The target was a transglutaminase-like domain-containing protein from Campylobacterales.

Target sequence: MNQVRMDDYTKRLSFHLSKGCKKNELCEVQSFLDLVTNIPYKINESIARSSKHVIKQNYGDCDDKSNLLISLLKAKNYEAYFVLVPKHIFVIVHLKNKLKNKKALYVNKKAFYILESTATNSKIGFRFKYNFDEIEAIIDPFKNKKLLIKSLEYK

Starting binder: DDELRSLAEAALRLLQNAVRSGASSSELEEMLEVFLEFIDRASKDSGEDAIEKAKRFLRSMFAALLRAN

Backbone model:
Amino acid sequence: MNQVRMDDYTKRLSFHLSKGCKKNELCEVQSFLDLVTNIPYKINESIARSSKHVIKQNYGDCDDKSNLLISLLKAKNYEAYFVLVPKHIFVIVHLKNKLKNKKALYVNKKAFYILESTATNSKIGFRFKYNFDEIEAIIDPFKNKKLLIKSLEYK
Amino acid sequence: DDELRSLAEAALRLLQNAVRSGASSSELEEMLEVFLEFIDRASKDSGEDAIEKAKRFLRSMFAALLRAN
Repeated sequence: MNQVRMDDYTKRLSFHLSKGCKKNELCEVQSFLDLVTNIPYKINESIARSSKHVIKQNYGDCDDKSNLLISLLKAKNYEAYFVLVPKHIFVIVHLKNKLKNKKALYVNKKAFYILESTATNSKIGFRFKYNFDEIEAIIDPFKNKKLLIKSLEYK
Repeated sequence: DDELRSLAEAALRLLQNAVRSGASSSELEEMLEVFLEFIDRASKDSGEDAIEKAKRFLRSMFAALLRAN
């Protein structure tokens, strides 16, 4: 299995972003999103190189913010995927605890929250604005693996 | 330039959260070092003056944070 390797700096960044959160998953994921949304569009490619390379080779280009975001999540062992839709890729993440007043995308009956790294002041649980038939793939770039979609719900 | 200031402000907010969660001075200094490096890495096409201004802002606000605690 071709596997993306994460550089040591990205691992350090993820752990330090998480230090203030005392293992609270909402705090950790929101911290990653807060940092990523404030990056200039010109992100250092070496920070997210492995994820970007795998995505480019297999599924087409995606933005540097989404690559960094999924790398930070994976460094903390979150279950996270890219969702490919026409002309856009975004990140979804599973949380053990459901968020109040936020809808989740249920993929094979498992709840995932949408992370949109390009929106100003983005919050976990960004709204899903696509039809289910527009989902072209759900991808784990670190395992070079598409998820088999058996069911989808947004609730 | 405004984006680098916003990035430094986001980093400061994360440091403030770490203080509220009981992080030690040495843990906060490690976080600062990582965030200063992030500003360098995130700004590959920015001018050196803009990068140094953002880092100086973050260092100054970090010093104020430590004094308040």

All structures and binding effects here were computed, not measured.

The first mutant changed the binder's glutamate 3 to alanine and valine 34 to leucine. Glu3 had rested on the target's Pro40, and Val34 on its Tyr9, Leu13 and His16. Predicted affinity seemed about the same as that of the working design, initially the starting binder, so neither substitution was kept. Leu34 also reached the target's Arg12, but the binder's Glu37 lost its salt bridge there, perhaps cancelling any gain.

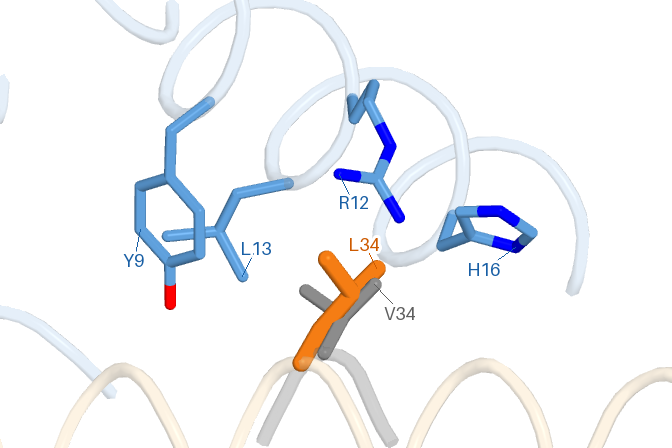
Valine 34 to leucine beside target Tyr9, Arg12, Leu13 and His16, with the old side chain gray, the new one orange and target residues blue. Only one of the repeated predictions is pictured each time, with dashes for its possible hydrogen bonds; the description keeps to bonds found in a majority of the models.

The next mutant combined serine 6 to valine, glutamate 37 to glutamine, arginine 41 to lysine and aspartate 45 to phenylalanine. Ser6 had grazed the target's Asn38, Glu37 and Asp45 had paired with its Arg12 and Lys42, and Arg41 had hydrogen-bonded to its Asn44 and Ser46. The takeaway was that predicted binding deteriorated. The mutant could not be placed reliably and was dropped. Removing two salt-bridging carboxylates may have contributed.

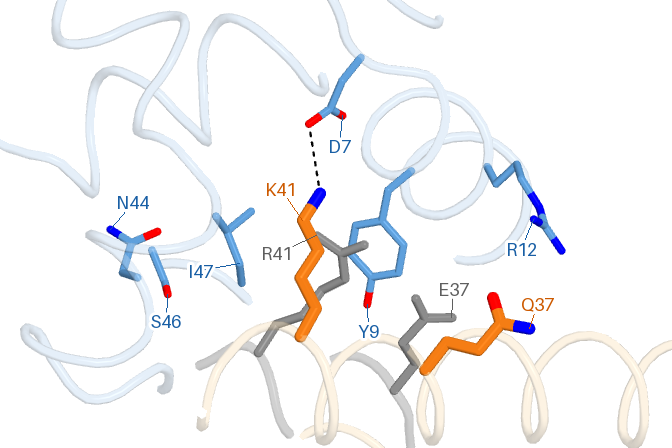
Arginine 41 to lysine and glutamate 37 to glutamine near target Tyr9, Arg12, Asn44 and Ser46.

Leucine 14 to tyrosine, asparagine 17 to aspartate, glutamate 30 to lysine and arginine 41 to tryptophan came next. Leu14 had touched the target's Ser31, Asn17 had lacked a steady partner, Glu30 had paired with the target's Lys19, and Arg41 had lain along its Tyr9, Asn44 and Ile47. With these substitutions, the binder was predicted to hold the target less firmly, and they were discarded. No dependable pose emerged. Charge reversal beside the target's Lys19 was one suspect, and the bulky new rings another.

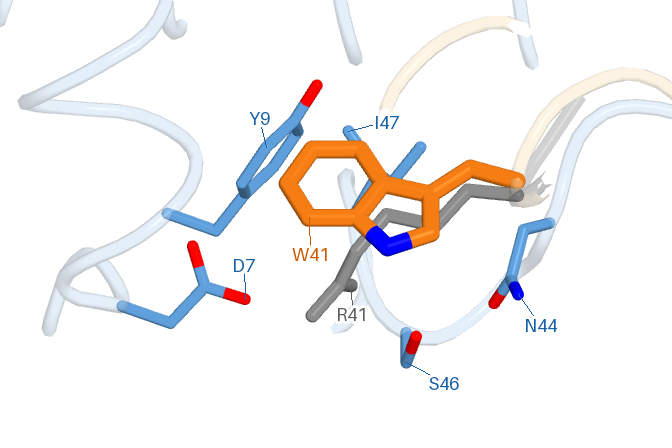
Arginine 41 to tryptophan, overlaid on the working design's pose, near target Tyr9, Asn44 and Ile47.

Valine 34 to methionine was paired with glutamate 37 to arginine. Both old residues had leaned on the target's Tyr9, with Glu37 also bridging to its Arg12. Per the model, the pair probably lowered affinity, and it was rejected. The binder's position became uncertain, possibly because Arg37 brought a positive charge up against the target's arginine.

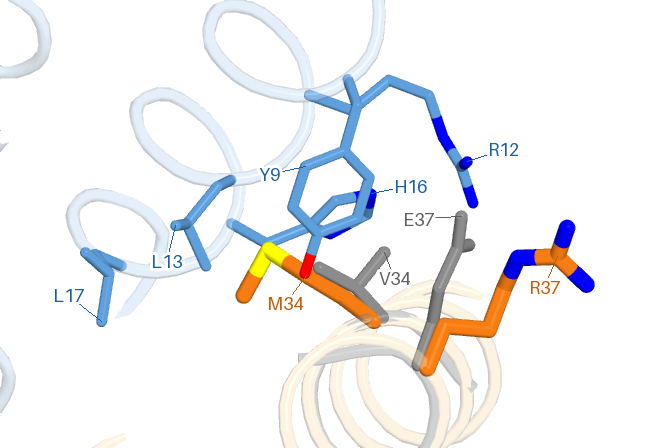
Valine 34 to methionine and glutamate 37 to arginine, overlaid on the working design's pose, near target Tyr9, Arg12 and His16.

Asparagine 17 to lysine, in the binder's first helix, replaced a residue with no persistent target contact. Predicted affinity seemed higher, and this mutant became the working design. Lys17 lay against the target's Cys27 and hydrogen-bonded to its Ser31. The longer side chain probably spanned a gap that asparagine could not, outweighing a lost hydrogen bond between binder Arg41 and target Ser46.

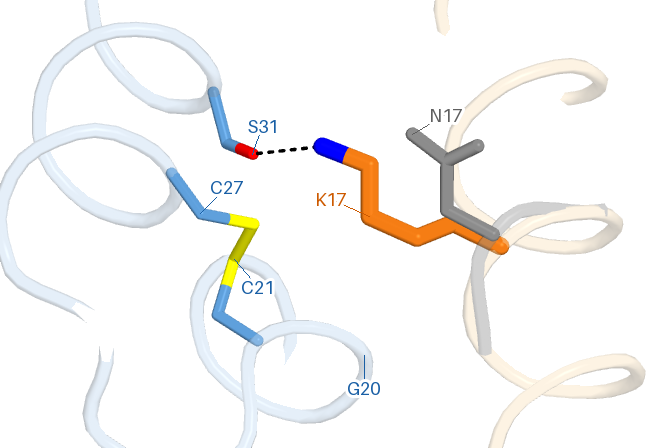
Asparagine 17 to lysine beside target Cys27 and Ser31.

Serine 21 to alanine removed a hydroxyl that had hydrogen-bonded to the backbone of the target's Gly20. The upshot was that predicted binding improved, and the substitution was kept. Ala21 still sat against that glycine. The contacts did not explain the gain, though alanine's preference for helices may have steadied the end of the first helix.

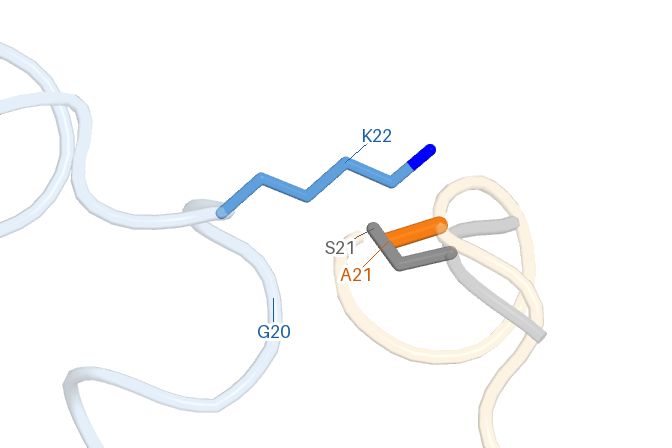
Serine 21 to alanine beside target Gly20 and Lys22.

Glutamate 27 to aspartate, in the second helix, came with serine 46 to phenylalanine, in the following loop. Glu27 had only brushed the target's Lys19, and Ser46 had had no regular partner. With both, the modelled binder held the target more firmly, and both were carried forward. Asp27 formed a salt bridge with the target's Lys19, while Phe46 covered its Pro40 and Lys42. Either the charge pair or the added nonpolar contact could have been responsible.

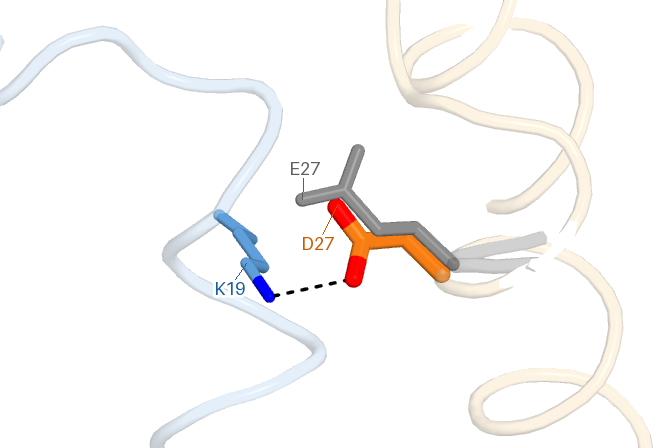
Glutamate 27 to aspartate beside target Lys19.

Serine 6 to asparagine accompanied leucine 7 to threonine. Ser6 had skimmed the target's Asn38, and Leu7 had lightly touched its Leu35, Asn38, Ile39 and Pro40. By the model's account, the pair probably cut affinity sharply, so it was dropped. Thr7 hydrogen-bonded to the backbone of the target's Asn38, Asn6 still made little contact, and binder Phe46 left target Lys42. Lost nonpolar cover may have mattered, as may two residues less suited to a helix.

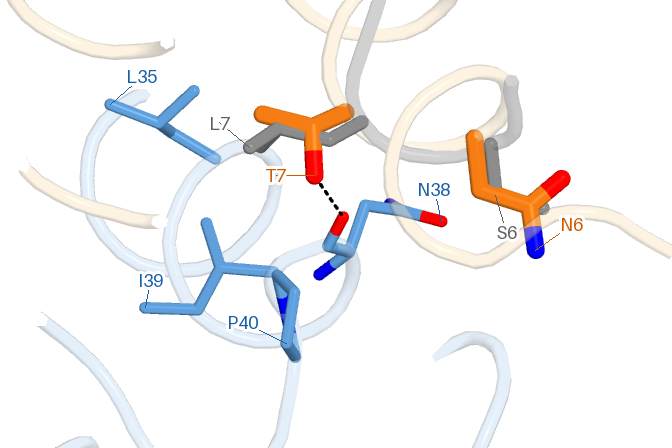
Leucine 7 to threonine and serine 6 to asparagine near target Leu35, Asn38, Ile39 and Pro40.

Glutamate 3 to glutamine and aspartate 45 to glutamine neutralized two acids. Glu3 was by then only grazing the target's Pro40, and Asp45 its Lys42 and Asn44. Expected affinity appeared essentially unchanged, and the working design stayed. Gln3 met the target's Pro40 and hydrogen-bonded to its Tyr41 backbone, while Gln45 rested on its Lys42. Such peripheral contacts probably added little.

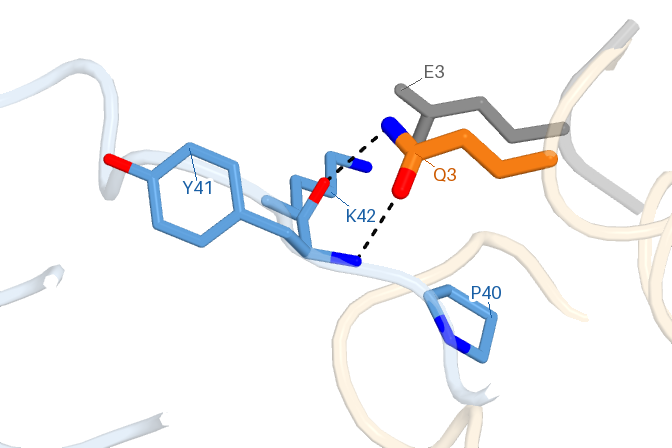
Glutamate 3 to glutamine near target Pro40, Tyr41 and Lys42.

Phenylalanine 38 to glutamine altered a second-helix residue that had nestled among the target's Tyr9, Leu13, Leu35, Ile39 and Leu68. The verdict was that predicted binding deteriorated greatly, and the mutant was set aside. It had no trustworthy pose. With its neighbors as they were, a smaller, polar side chain probably left this hydrophobic patch poorly filled.

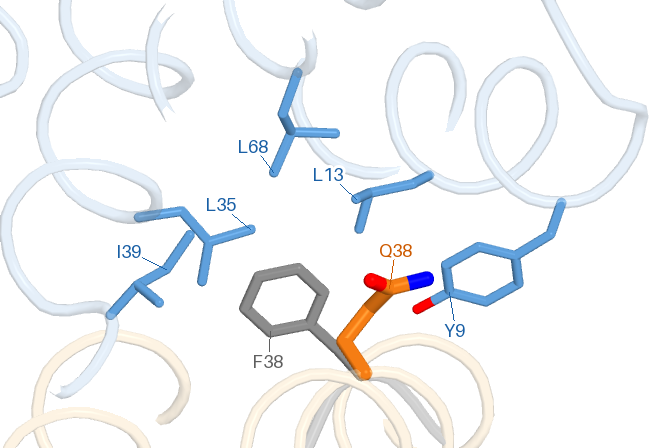
Phenylalanine 38 to glutamine, overlaid on the working design's pose, near target Tyr9, Leu13, Leu35, Ile39 and Leu68.

Alanine 23 to valine was combined with aspartate 45 to glutamine. Ala23, between the first two helices, had made no lasting contact, and Asp45 had just reached the target's Lys42 and Asn44. With this pair, the binder was predicted to grip more firmly, and both entered the working design. Val23 pressed against the target's Lys19, whose long hydrocarbon stem can accept nonpolar partners, while Gln45 only brushed its Lys42. That pointed toward valine, although it was not tested alone.

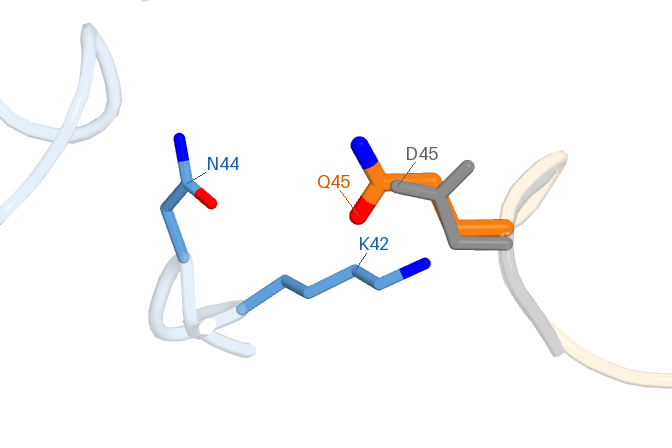
Aspartate 45 to glutamine near target Lys42 and Asn44.

Valine 34 to leucine was then tried by itself, at the position facing the target's Tyr9, Leu13 and His16. Per the model, it probably did not alter affinity, and it was not adopted. Leu34 again reached the target's Arg12, whose salt bridge passed from the binder's Glu37 to its Glu30. The site apparently accommodated leucine by trading contacts.

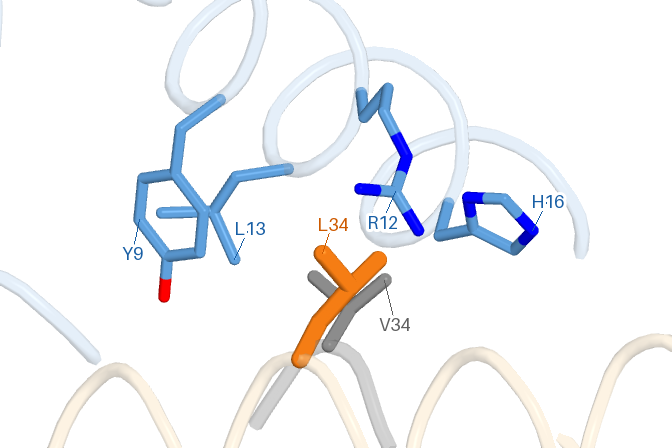
Valine 34 to leucine beside target Tyr9, Arg12, Leu13 and His16.

Phenylalanine 35 to tryptophan enlarged a ring that had lain on the target's Leu13 and Leu17. Predicted affinity seemed far lower, so phenylalanine stayed. No convincing complex was obtained, which suggested that the larger indole did not fit against these leucines.

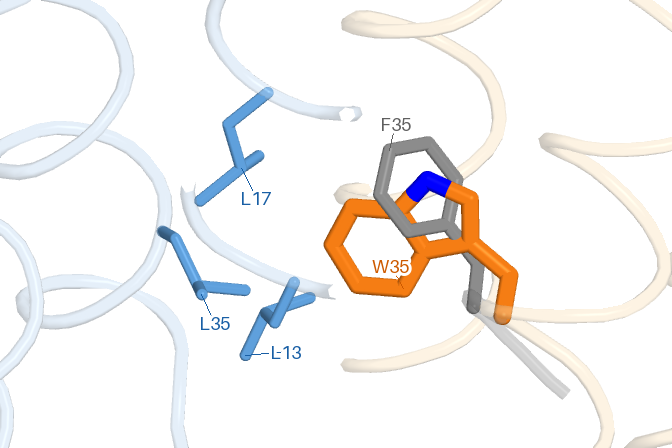
Phenylalanine 35 to tryptophan near target Leu13, Leu17 and Leu35.

Alanine 18 to glutamine was tested with phenylalanine 38 to glutamine. Ala18 had faintly touched the target's Lys19, and Phe38 had occupied the hydrophobic patch by its Leu13 and Leu35. The takeaway was a steep decline in predicted binding, and neither was kept. The pose was again unresolved, so Gln18 apparently could not make up for the missing ring.

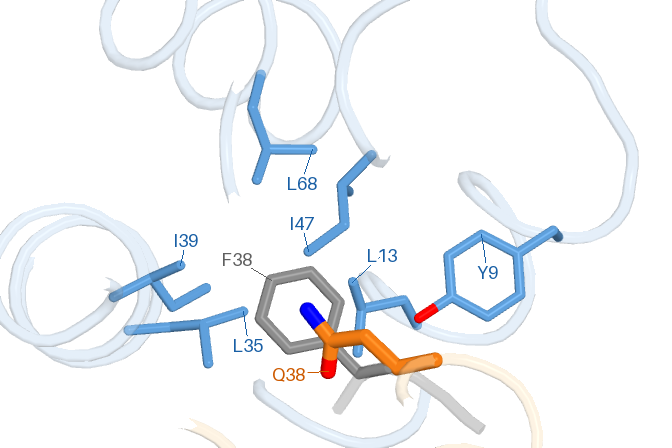
Phenylalanine 38 to glutamine near target Tyr9, Leu13, Leu35, Ile39 and Leu68.

Glutamate 3 to glutamine, now alone, revisited a residue in marginal contact with the target's Pro40. With it, the modelled binder held the target about as firmly, and Glu3 stayed. Gln3 touched the target's Pro40 and Tyr41 and hydrogen-bonded to the latter's backbone. Near the helix tip, that bond may merely have replaced one with water.

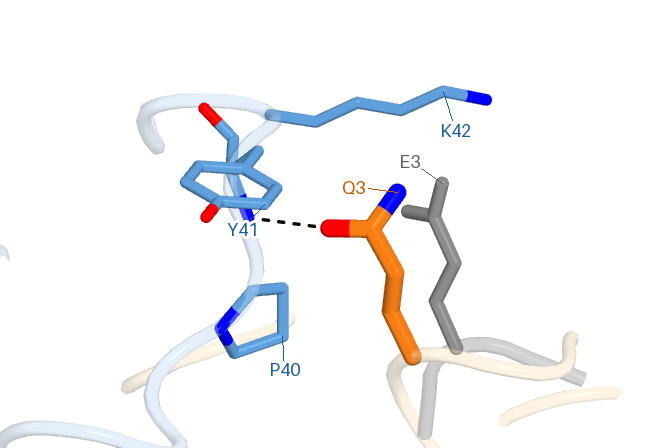
Glutamate 3 to glutamine beside target Pro40, Tyr41 and Lys42.

Aspartate 49 to alanine changed a third-helix residue with no steady target contact. According to the model, affinity probably stayed level, and the substitution was not retained. Ala49 found no partner either, as expected for a position away from the interface.

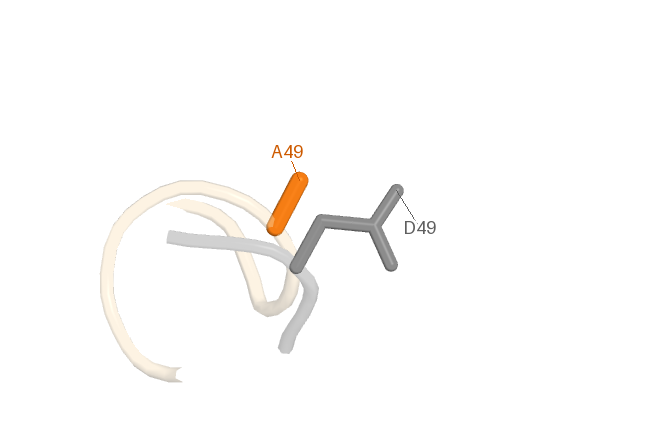
Aspartate 49 to alanine, with no target residue close enough to draw.

Another mutant combined glutamate 3 to leucine, alanine 18 to aspartate, aspartate 27 to glutamate and glutamate 37 to methionine. Glu3 and Ala18 had grazed the target's Pro40 and Lys19, respectively, while Asp27 and Glu37 had formed salt bridges with its Lys19 and Arg12. Computed affinity appeared much lower, and the set was discarded. The binder could not be positioned with confidence. Disturbing both salt bridges may have contributed, but no single cause could be isolated.

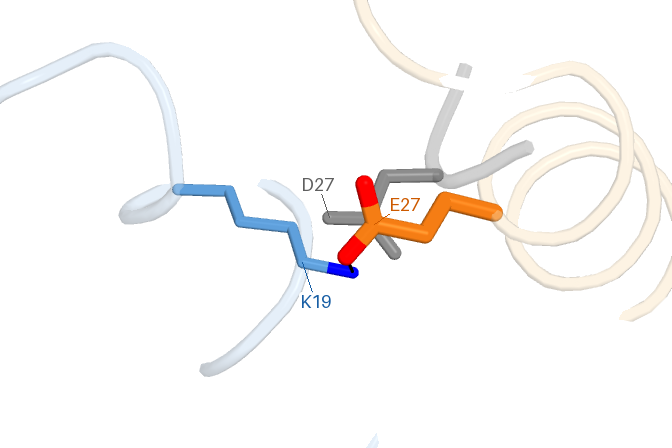
Aspartate 27 to glutamate beside target Lys19.

Alanine 11 to methionine was joined by alanine 18 to glutamine, valine 34 to leucine and phenylalanine 38 to glutamine. Ala11 had lacked a steady contact, Ala18 had brushed the target's Lys19, and Val34 and Phe38 had shared its Tyr9 and Leu13. The upshot was that predicted binding improved, and all four were kept. Met11 reached the target's Leu35, Gln18 hydrogen-bonded to the backbone of its Leu17 and Lys19, Leu34 extended to its Arg12, and Gln38 hydrogen-bonded to its Tyr9. The two glutamines had fared badly together before, so Met11, Leu34 or both apparently compensated, perhaps by restoring nonpolar packing lost with the ring.

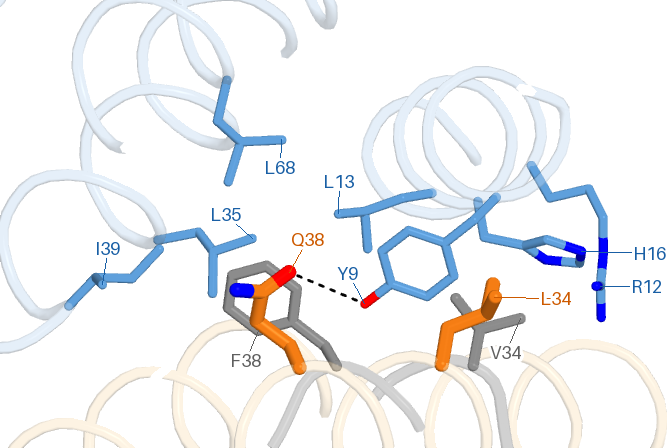
Phenylalanine 38 to glutamine and valine 34 to leucine near target Tyr9, Arg12, Leu13, His16 and Leu35.

That mutant was the best overall, with predicted binding far better than the starting binder's and a confidently modelled interface.

Final binder: DDELRSLAEAMLRLLQKQVRAGVSSSDLEEMLELFLEQIDRASKQFGEDAIEKAKRFLRSMFAALLRAN

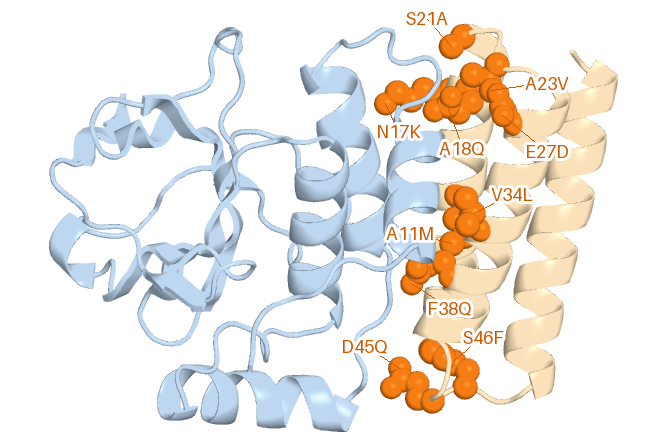
The final complex, with the target pale blue, the binder pale orange and side chains that differ from the start as orange spheres.

The predictions favored a nonpolar center over the target's Tyr9, Leu13, Leu17 and Leu35, supplied by the binder's Met11, Leu14, Met31, Phe35 and either valine or leucine at 34. Binder position 38 suited phenylalanine, and took glutamine only in the mutant that also had Met11 and Leu34. Around this center, they favored a long hydrogen-bond donor at 17 for the target's Ser31, alanine at 21 against its Gly20, and acids facing its Lys19 and Arg12, finally Asp27 and Glu30. Nonpolar Leu7, Val23 and Phe46 lined the edges, though none was tested alone, while the substitutions at 3 and 49 in otherwise neutral mutants offered little. The predictions argued against tryptophan at 35, removing the ring at 38 without compensation, the Asn6 and Thr7 pair and, more tentatively, positive charges at 30 or 37.